# Designing a nanobody against a DUF2312 protein

The target is a DUF2312 domain-containing protein from Gammaproteobacteria.

Target sequence: MTENERLAERFEELDARISGLEAQLTESTELSIDQTLPEASAIARDLLRAYAEHGGKDMPDTDDLLETQKAFVKGDPSLNAVRDNVRELVYYRNCIDMDRRDALPKAAERMAVRTARHIYLYLRTRAAQEGRLD

Starting nanobody, numbered sequentially rather than by an antibody scheme: QVQLVESGGGLVQAGGSLRLSCAASGSTSGINYMGWYRQAPGKQREVVATSISSGIINYADSVKGRFTISRDNDKNTVDLQMNNLKPEDTADYYCRALKLDEDYKLYDYWGQGTQVTVSS

The predicted pose of the binder on its target:
Amino acid sequence: MTENERLAERFEELDARISGLEAQLTESTELSIDQTLPEASAIARDLLRAYAEHGGKDMPDTDDLLETQKAFVKGDPSLNAVRDNVRELVYYRNCIDMDRRDALPKAAERMAVRTARHIYLYLRTRAAQEGRLD
Amino acid sequence: QVQLVESGGGLVQAGGSLRLSCAASGSTSGINYMGWYRQAPGKQREVVATSISSGIINYADSVKGRFTISRDNDKNTVDLQMNNLKPEDTADYYCRALKLDEDYKLYDYWGQGTQVTVSS
Repeated sequence: MTENERLAERFEELDARISGLEAQLTESTELSIDQTLPEASAIARDLLRAYAEHGGKDMPDTDDLLETQKAFVKGDPSLNAVRDNVRELVYYRNCIDMDRRDALPKAAERMAVRTARHIYLYLRTRAAQEGRLD
Repeated sequence: QVQLVESGGGLVQAGGSLRLSCAASGSTSGINYMGWYRQAPGKQREVVATSISSGIINYADSVKGRFTISRDNDKNTVDLQMNNLKPEDTADYYCRALKLDEDYKLYDYWGQGTQVTVSS
């Protein structure tokens, strides 16, 4: 299996994880931000890592989205759209951690998953344009 | 440091309109959230309208269709257009901003408030 085929397979796996959350939100009215944000953040972290490592970047050994993001954008200012989406997820986390839940948007549980979907679409499209999936 | 200054409060007849403005100054880069809150005498502070940098806007049910929040990123202002005002809208109105700095630390800022009185 080539490195490009590995990246494509990884993106399919991460797409499936996002789709699973989207389906749960459609089928259940009881999901909360406390349930969706940890998985959306883990998916975002894994997307950044997969894209960066395939591009040859040396990524730190961390499971934290914020630390992954800092390494991801180092030396590459062209990644502004990803940075903004990750900032949104970190904003939600910090609101929860600091007991500022009143500053979360309505339907934050859906917005967290939508943000992970946006990161996927951006990186998938960029990887395709860069010839990294074939 | 961010400083928030509200303006536009005052006395208005029921059915009238007011436009509140909140100007942010200082280190305004990285403001994720700006919103309007209100506190009526003897009541708890409640959210009125919020604007998150991703474009998400939320309104309290009691003001939907009557109030409109708008944000000007060039001027670092957030405005609240309040139409068809009712006596129950009488309150002190506060601007709030949350900022995520370059180290992803969250800072929470409040204005000193502007008073709105709606006479019947």

All structures and binding effects here are inferred by computation, not observed in experiments.

## CDR1, CDR3 and the target's arginines

Q: What does aspartate in place of the binder's Gly30 do? This CDR1 glycine makes a backbone hydrogen bond to target Arg87.

A: Predicted binding is essentially unchanged, so the starting nanobody remains the working design. Asp30 forms a salt bridge with target Arg83 and rests against Arg87, perhaps just offsetting the lost hydrogen bond.

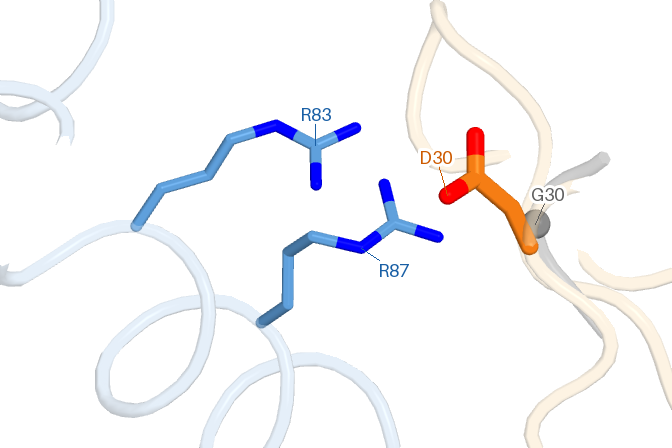
Aspartate (orange) in place of Gly30 (gray), with target Arg83 and Arg87 (blue). Each close-up shows one of several predicted models, with close polar atoms joined by dashes; the text counts only contacts that most of the models share.

Q: What if Asp30 comes with asparagine in place of Asp108, CDR3's salt-bridge partner for target Arg100?

A: Computed binding goes down, and the nanobody cannot be placed reliably. Since Asp30 alone is neutral, losing the charge at 108 is the likely cause.

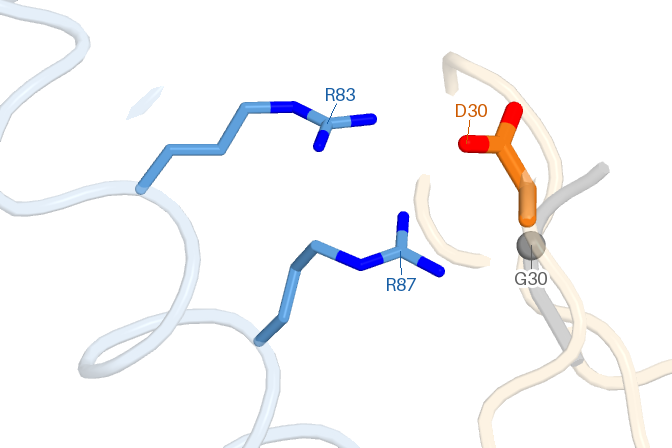
Aspartate in place of Gly30, with target Arg83 and Arg87.

Q: How about leucine in place of the binder's Asn32 and threonine in place of Leu100? Both original residues touch target Tyr91, and Leu100 also meets Arg87 through packing and a backbone hydrogen bond.

A: This variant scores below the working design, with an uncertain binding geometry. The smaller, polar threonine may cover Tyr91 poorly, but either replacement could be responsible.

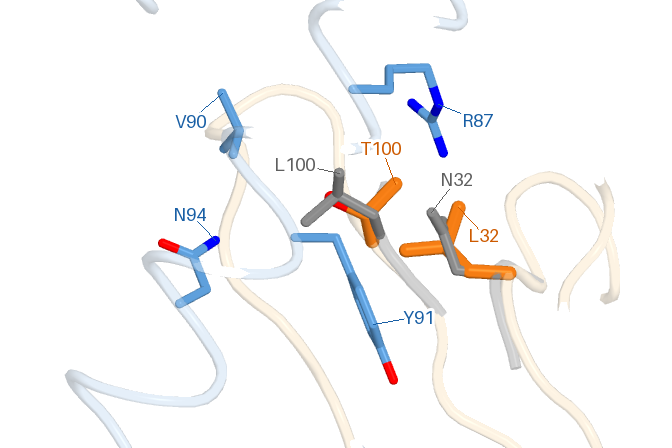
Replacements Leu32 and Thr100, overlaid on the earlier design's pose, with target Arg87 and Tyr91.

Q: In CDR3, Arg96 pairs with target Asp102 while lying near the like-charged Arg100, Asp108's partner. What follows from tyrosine in place of Arg96 and asparagine in place of Asp108?

A: Predicted binding is reduced, and no dependable complex emerges. Giving up both salt bridges probably outweighs any relief from repulsion.

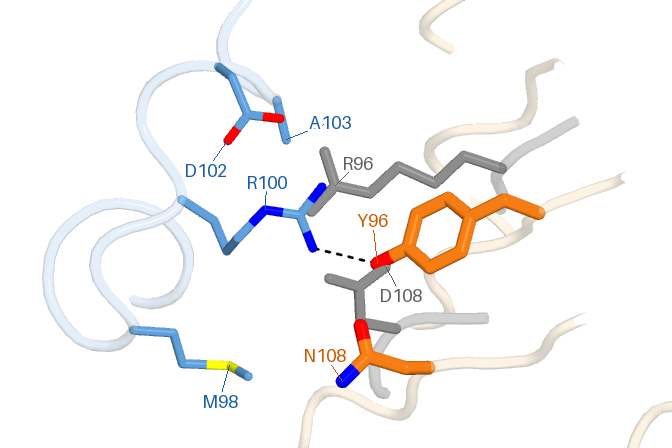
Replacements Tyr96 and Asn108, with target Arg100 and Asp102.

Q: Suppose CDR3 takes lysine in place of Arg96, phenylalanine in place of Leu98 and asparagine in place of Leu106. On the target, Arg96 pairs with Asp102, Leu98 touches Ala103, and Leu106 covers Tyr91, Asn94, Cys95 and Met98. What happens?

A: The combination is predicted to diminish binding. Its contacts are unresolved, though polar asparagine plausibly suits that largely hydrophobic patch less than leucine does.

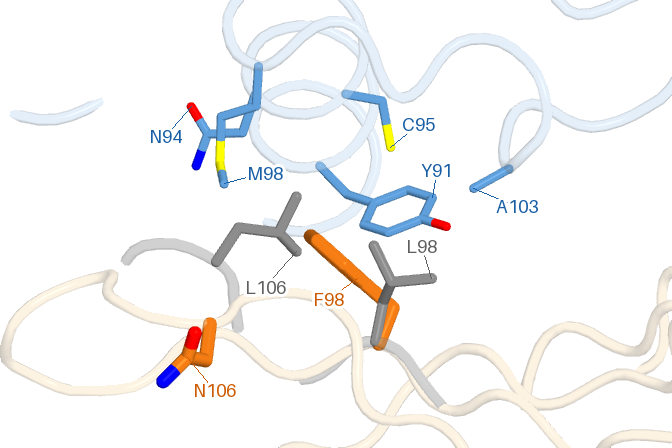
Replacements Phe98 and Asn106, overlaid on the earlier design's pose, with target Tyr91, Met98 and Ala103.

## Around the target's Ala103–Lys106 loop

Q: Ile56 in CDR2 lies against target Pro105 and Met111. How does tryptophan in its place fare?

A: It scores below the working design, without a trustworthy docked position. The large indole ring may not fit here.

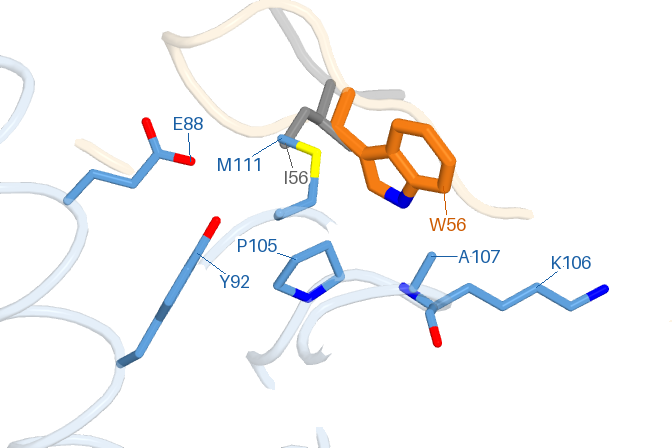
Tryptophan in place of Ile56, with target Pro105 and Met111.

Q: What about tyrosine in place of the binder's Gly30 and phenylalanine in place of Leu98, which contact target Arg87 and Ala103 respectively?

A: Computed binding goes down. The arrangement is uncertain, and either new ring might crowd the interface.

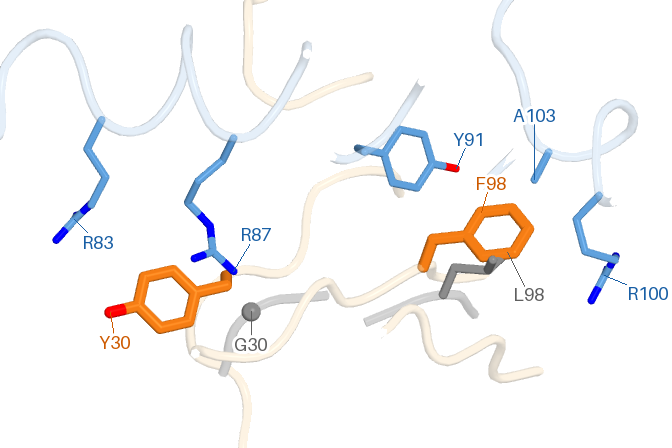
Replacements Tyr30 and Phe98, with target Arg87, Tyr91 and Ala103.

Q: And glycine in place of the binder's Leu98, beside target Ala103?

A: Predicted binding is reduced, with no reliable placement. Glycine removes the side chain and frees the backbone, so leucine probably supplies packing, support for CDR3, or both.

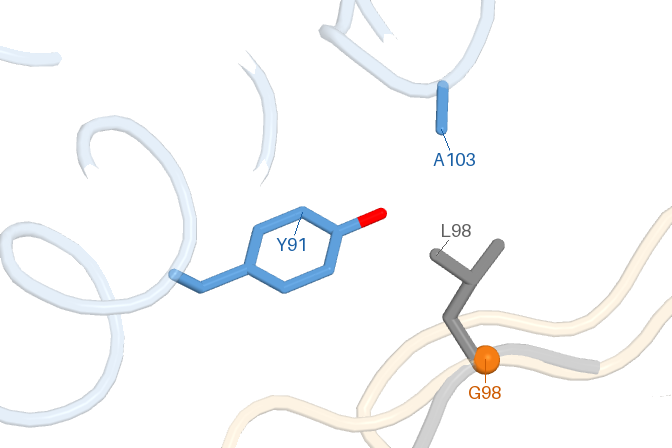
Glycine in place of Leu98, overlaid on the earlier design's pose, with target Tyr91 and Ala103.

Q: What if CDR2 takes phenylalanine in place of Ile52, glutamine in place of Ser53 and serine in place of Ile56? Both isoleucines touch target Pro105, Ile56 also reaches Met111, and Ser53 has no lasting contact.

A: Predicted binding is improved, and this becomes the working design. Phe52 spreads across target Ala103, Leu104 and Pro105, while Ser56 only grazes Pro105 and Gln53 finds no regular partner. The ring's broader packing may explain the gain, though no variant isolates it.

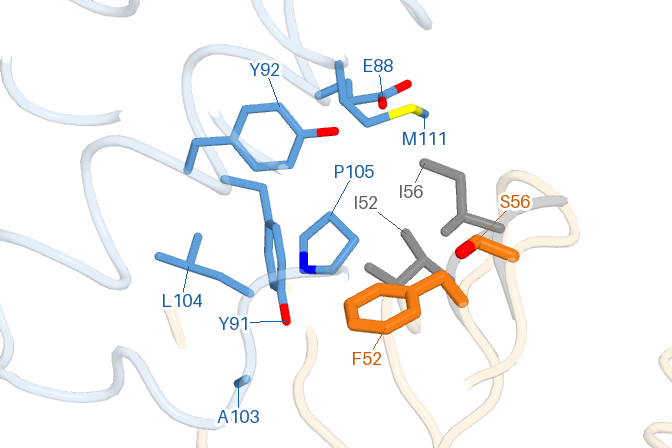
Replacements Phe52 and Ser56, with target Ala103, Leu104, Pro105 and Met111.

Q: Lys105 in CDR3 makes no consistent contact with the target. What does proline in its place do?

A: Computed binding goes down sharply, and the complex is poorly defined. Proline restricts the backbone and lacks an amide hydrogen, so it may displace its binder neighbors Tyr104 and Leu106, which both touch the target.

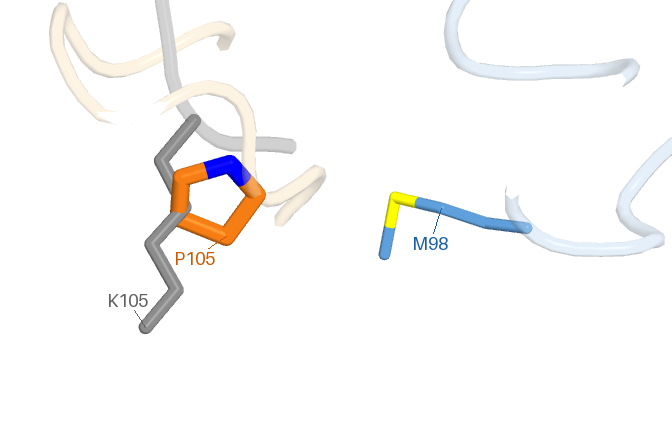
Proline in place of Lys105, with target Met98.

Q: What comes of aspartate in place of Asn58, a CDR2 residue resting against target Lys106?

A: It is predicted to boost binding and joins the working design. Asp58 keeps the packing and adds a hydrogen bond to the Lys106 backbone. Binder Tyr59 gains a backbone hydrogen bond to that lysine, binder Asp61 gains a salt bridge to it, and binder Tyr33 regains contact with target Tyr91. Negative charge probably suits this positive spot.

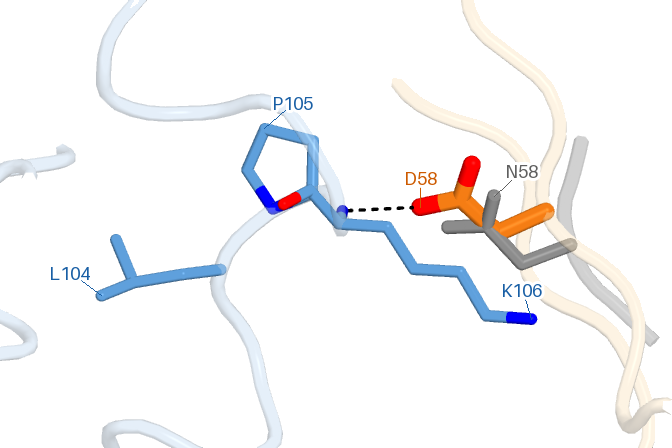
Aspartate in place of Asn58, with target Pro105 and Lys106.

## Along the target's Arg87–Tyr91 helix

Q: Consider tyrosine in place of the binder's Phe52, and serine in place of both Asp103 and Asp108. On the target, Phe52 now touches Tyr91 and Ala103 through Pro105, Asp103 brushes Leu66 and Lys70, and Asp108 pairs with Arg100. What results?

A: The variant scores far below the working design, and its contacts cannot be assigned. Losing the Arg100 salt bridge is again a suspect, although the other replacements may contribute.

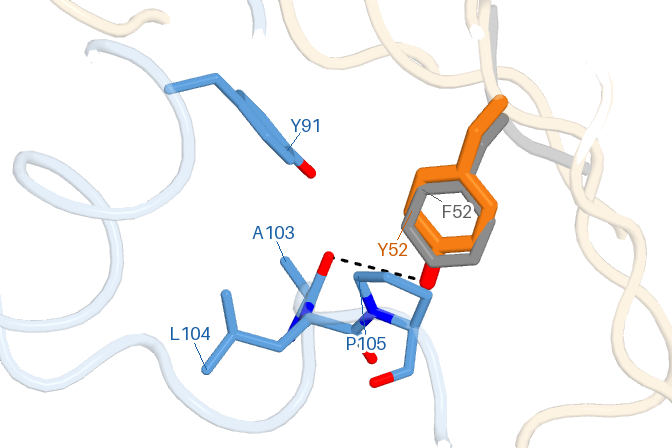
Tyrosine in place of Phe52, with target Tyr91, Ala103, Leu104 and Pro105.

Q: What if binder Tyr52 instead accompanies glycine in place of Asp103 and phenylalanine in place of Tyr104? Tyr104 sits against target Leu66, Arg87 and Val90, with a backbone hydrogen bond to Asn94.

A: Predicted binding is reduced. Phe104 keeps those contacts, Gly103 grazes target Leu66, and Tyr52 leaves Tyr91 but hydrogen-bonds to the backbone of target Ala103 and Leu104. These contacts do not clearly explain the loss.

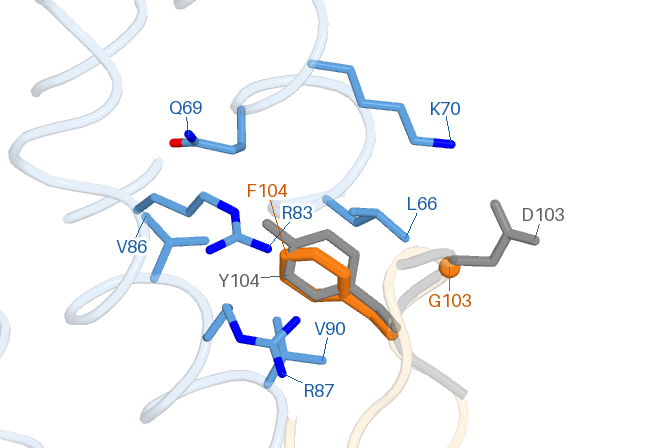
Replacements Gly103 and Phe104, with target Leu66, Lys70, Arg87 and Val90.

Q: Binder Asn32 leans on target Tyr91, and binder Ser54 skims target Glu88 and Met111. How do aspartate in place of Asn32 and asparagine in place of Ser54 fare?

A: Computed binding goes up greatly, and both enter the working design. Asp32 keeps Tyr91 and adds a salt bridge to target Arg87, while Asn54 packs against Glu88 and hydrogen-bonds to it. Binder Phe52 shifts from target Ala103 and Leu104 to Glu88 and Tyr92, and binder Tyr37 loses a hydrogen bond to target Asp102. The new polar pairings probably drive the gain, in unknown shares.

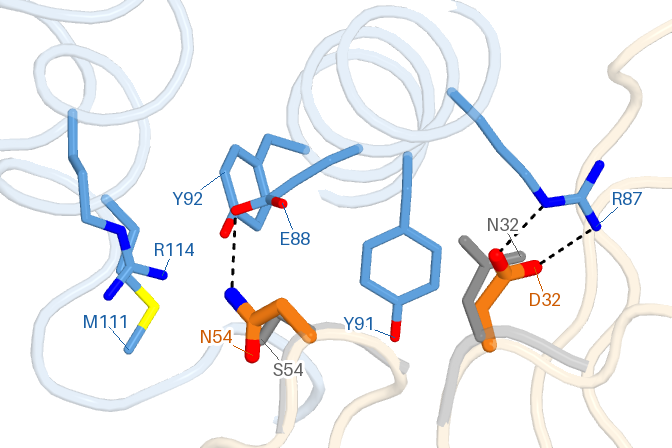
Replacements Asp32 and Asn54, with target Arg87, Glu88 and Tyr91.

Q: What does phenylalanine in place of CDR1's Tyr33 do to a position touching target Tyr91 and Ala103?

A: Predicted binding is about unchanged, so Tyr33 stays. Phe33 keeps both contacts, suggesting that the ring matters more than the hydroxyl. The preceding changes at binder Phe52 and Tyr37 reverse.

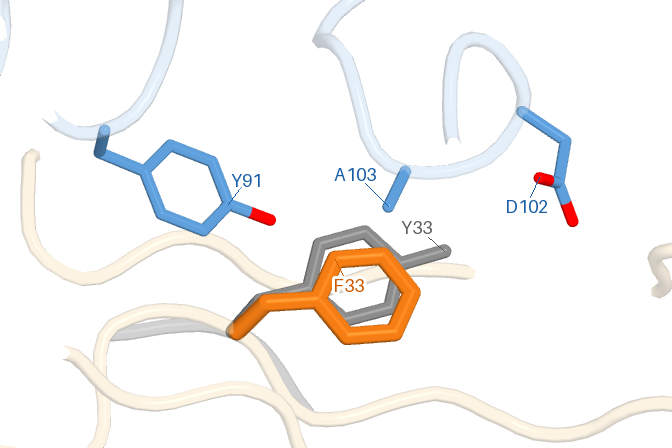
Phenylalanine in place of Tyr33, with target Tyr91, Asp102 and Ala103.

Q: What about glutamate in place of the binder's Asp32, tyrosine in place of Phe52 and proline in place of Leu98? On the target, Asp32 engages Arg87 and Tyr91, Phe52 meets Glu88, Tyr91, Tyr92 and Pro105, and Leu98 touches Ala103.

A: Together they are predicted to diminish binding greatly, leaving no credible arrangement. Proline may distort CDR3, but its effect cannot be separated from the others.

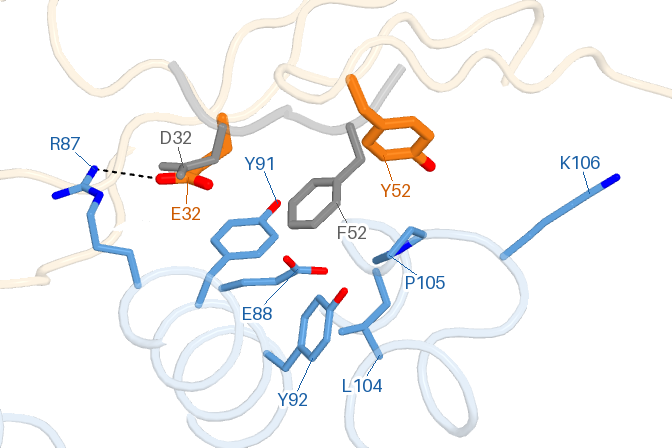
Replacements Glu32 and Tyr52, with target Arg87, Glu88, Tyr91 and Pro105.

## The whole interface

The best design carries Asp32, Phe52, Gln53, Asn54, Ser56 and Asp58. It scores far above the start, with a confidently predicted interface.

Its sequence: QVQLVESGGGLVQAGGSLRLSCAASGSTSGIDYMGWYRQAPGKQREVVATSFQNGSIDYADSVKGRFTISRDNDKNTVDLQMNNLKPEDTADYYCRALKLDEDYKLYDYWGQGTQVTVSS

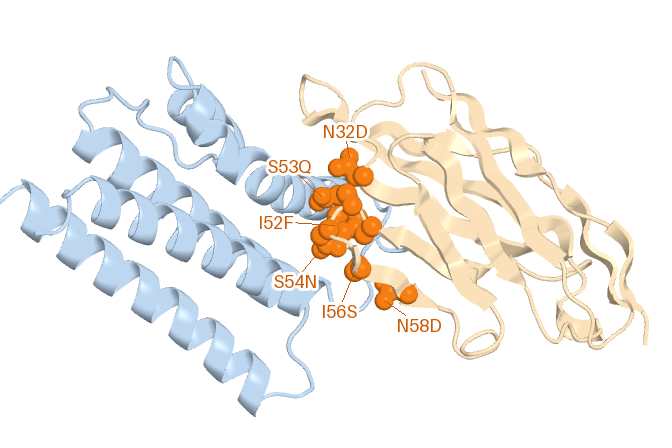
The final complex, with the target pale blue, the binder pale orange and side chains that differ from the start as orange spheres.

The predictions favor a hydrophobic center around target Tyr91 and the nearby loop, covered by binder aromatics at 33, 52 and 104 and leucines at 98, 100 and 106. Position 33 accepts tyrosine or phenylalanine, whereas every variant with Tyr52 scores lower, though always alongside other replacements.

Around that center, they favor matched polar partners: binder Asp32 for target Arg87, Asn54 for Glu88, Asp58 for Lys106, Arg96 for Asp102 and Asp108 for Arg100. Of these, only Asp58 is tested alone.

They disfavor tryptophan at binder position 56, glycine at 98, the combinations that neutralize Asp108, and proline at the CDR3 positions tried, even where the original residue has no steady contact with the target.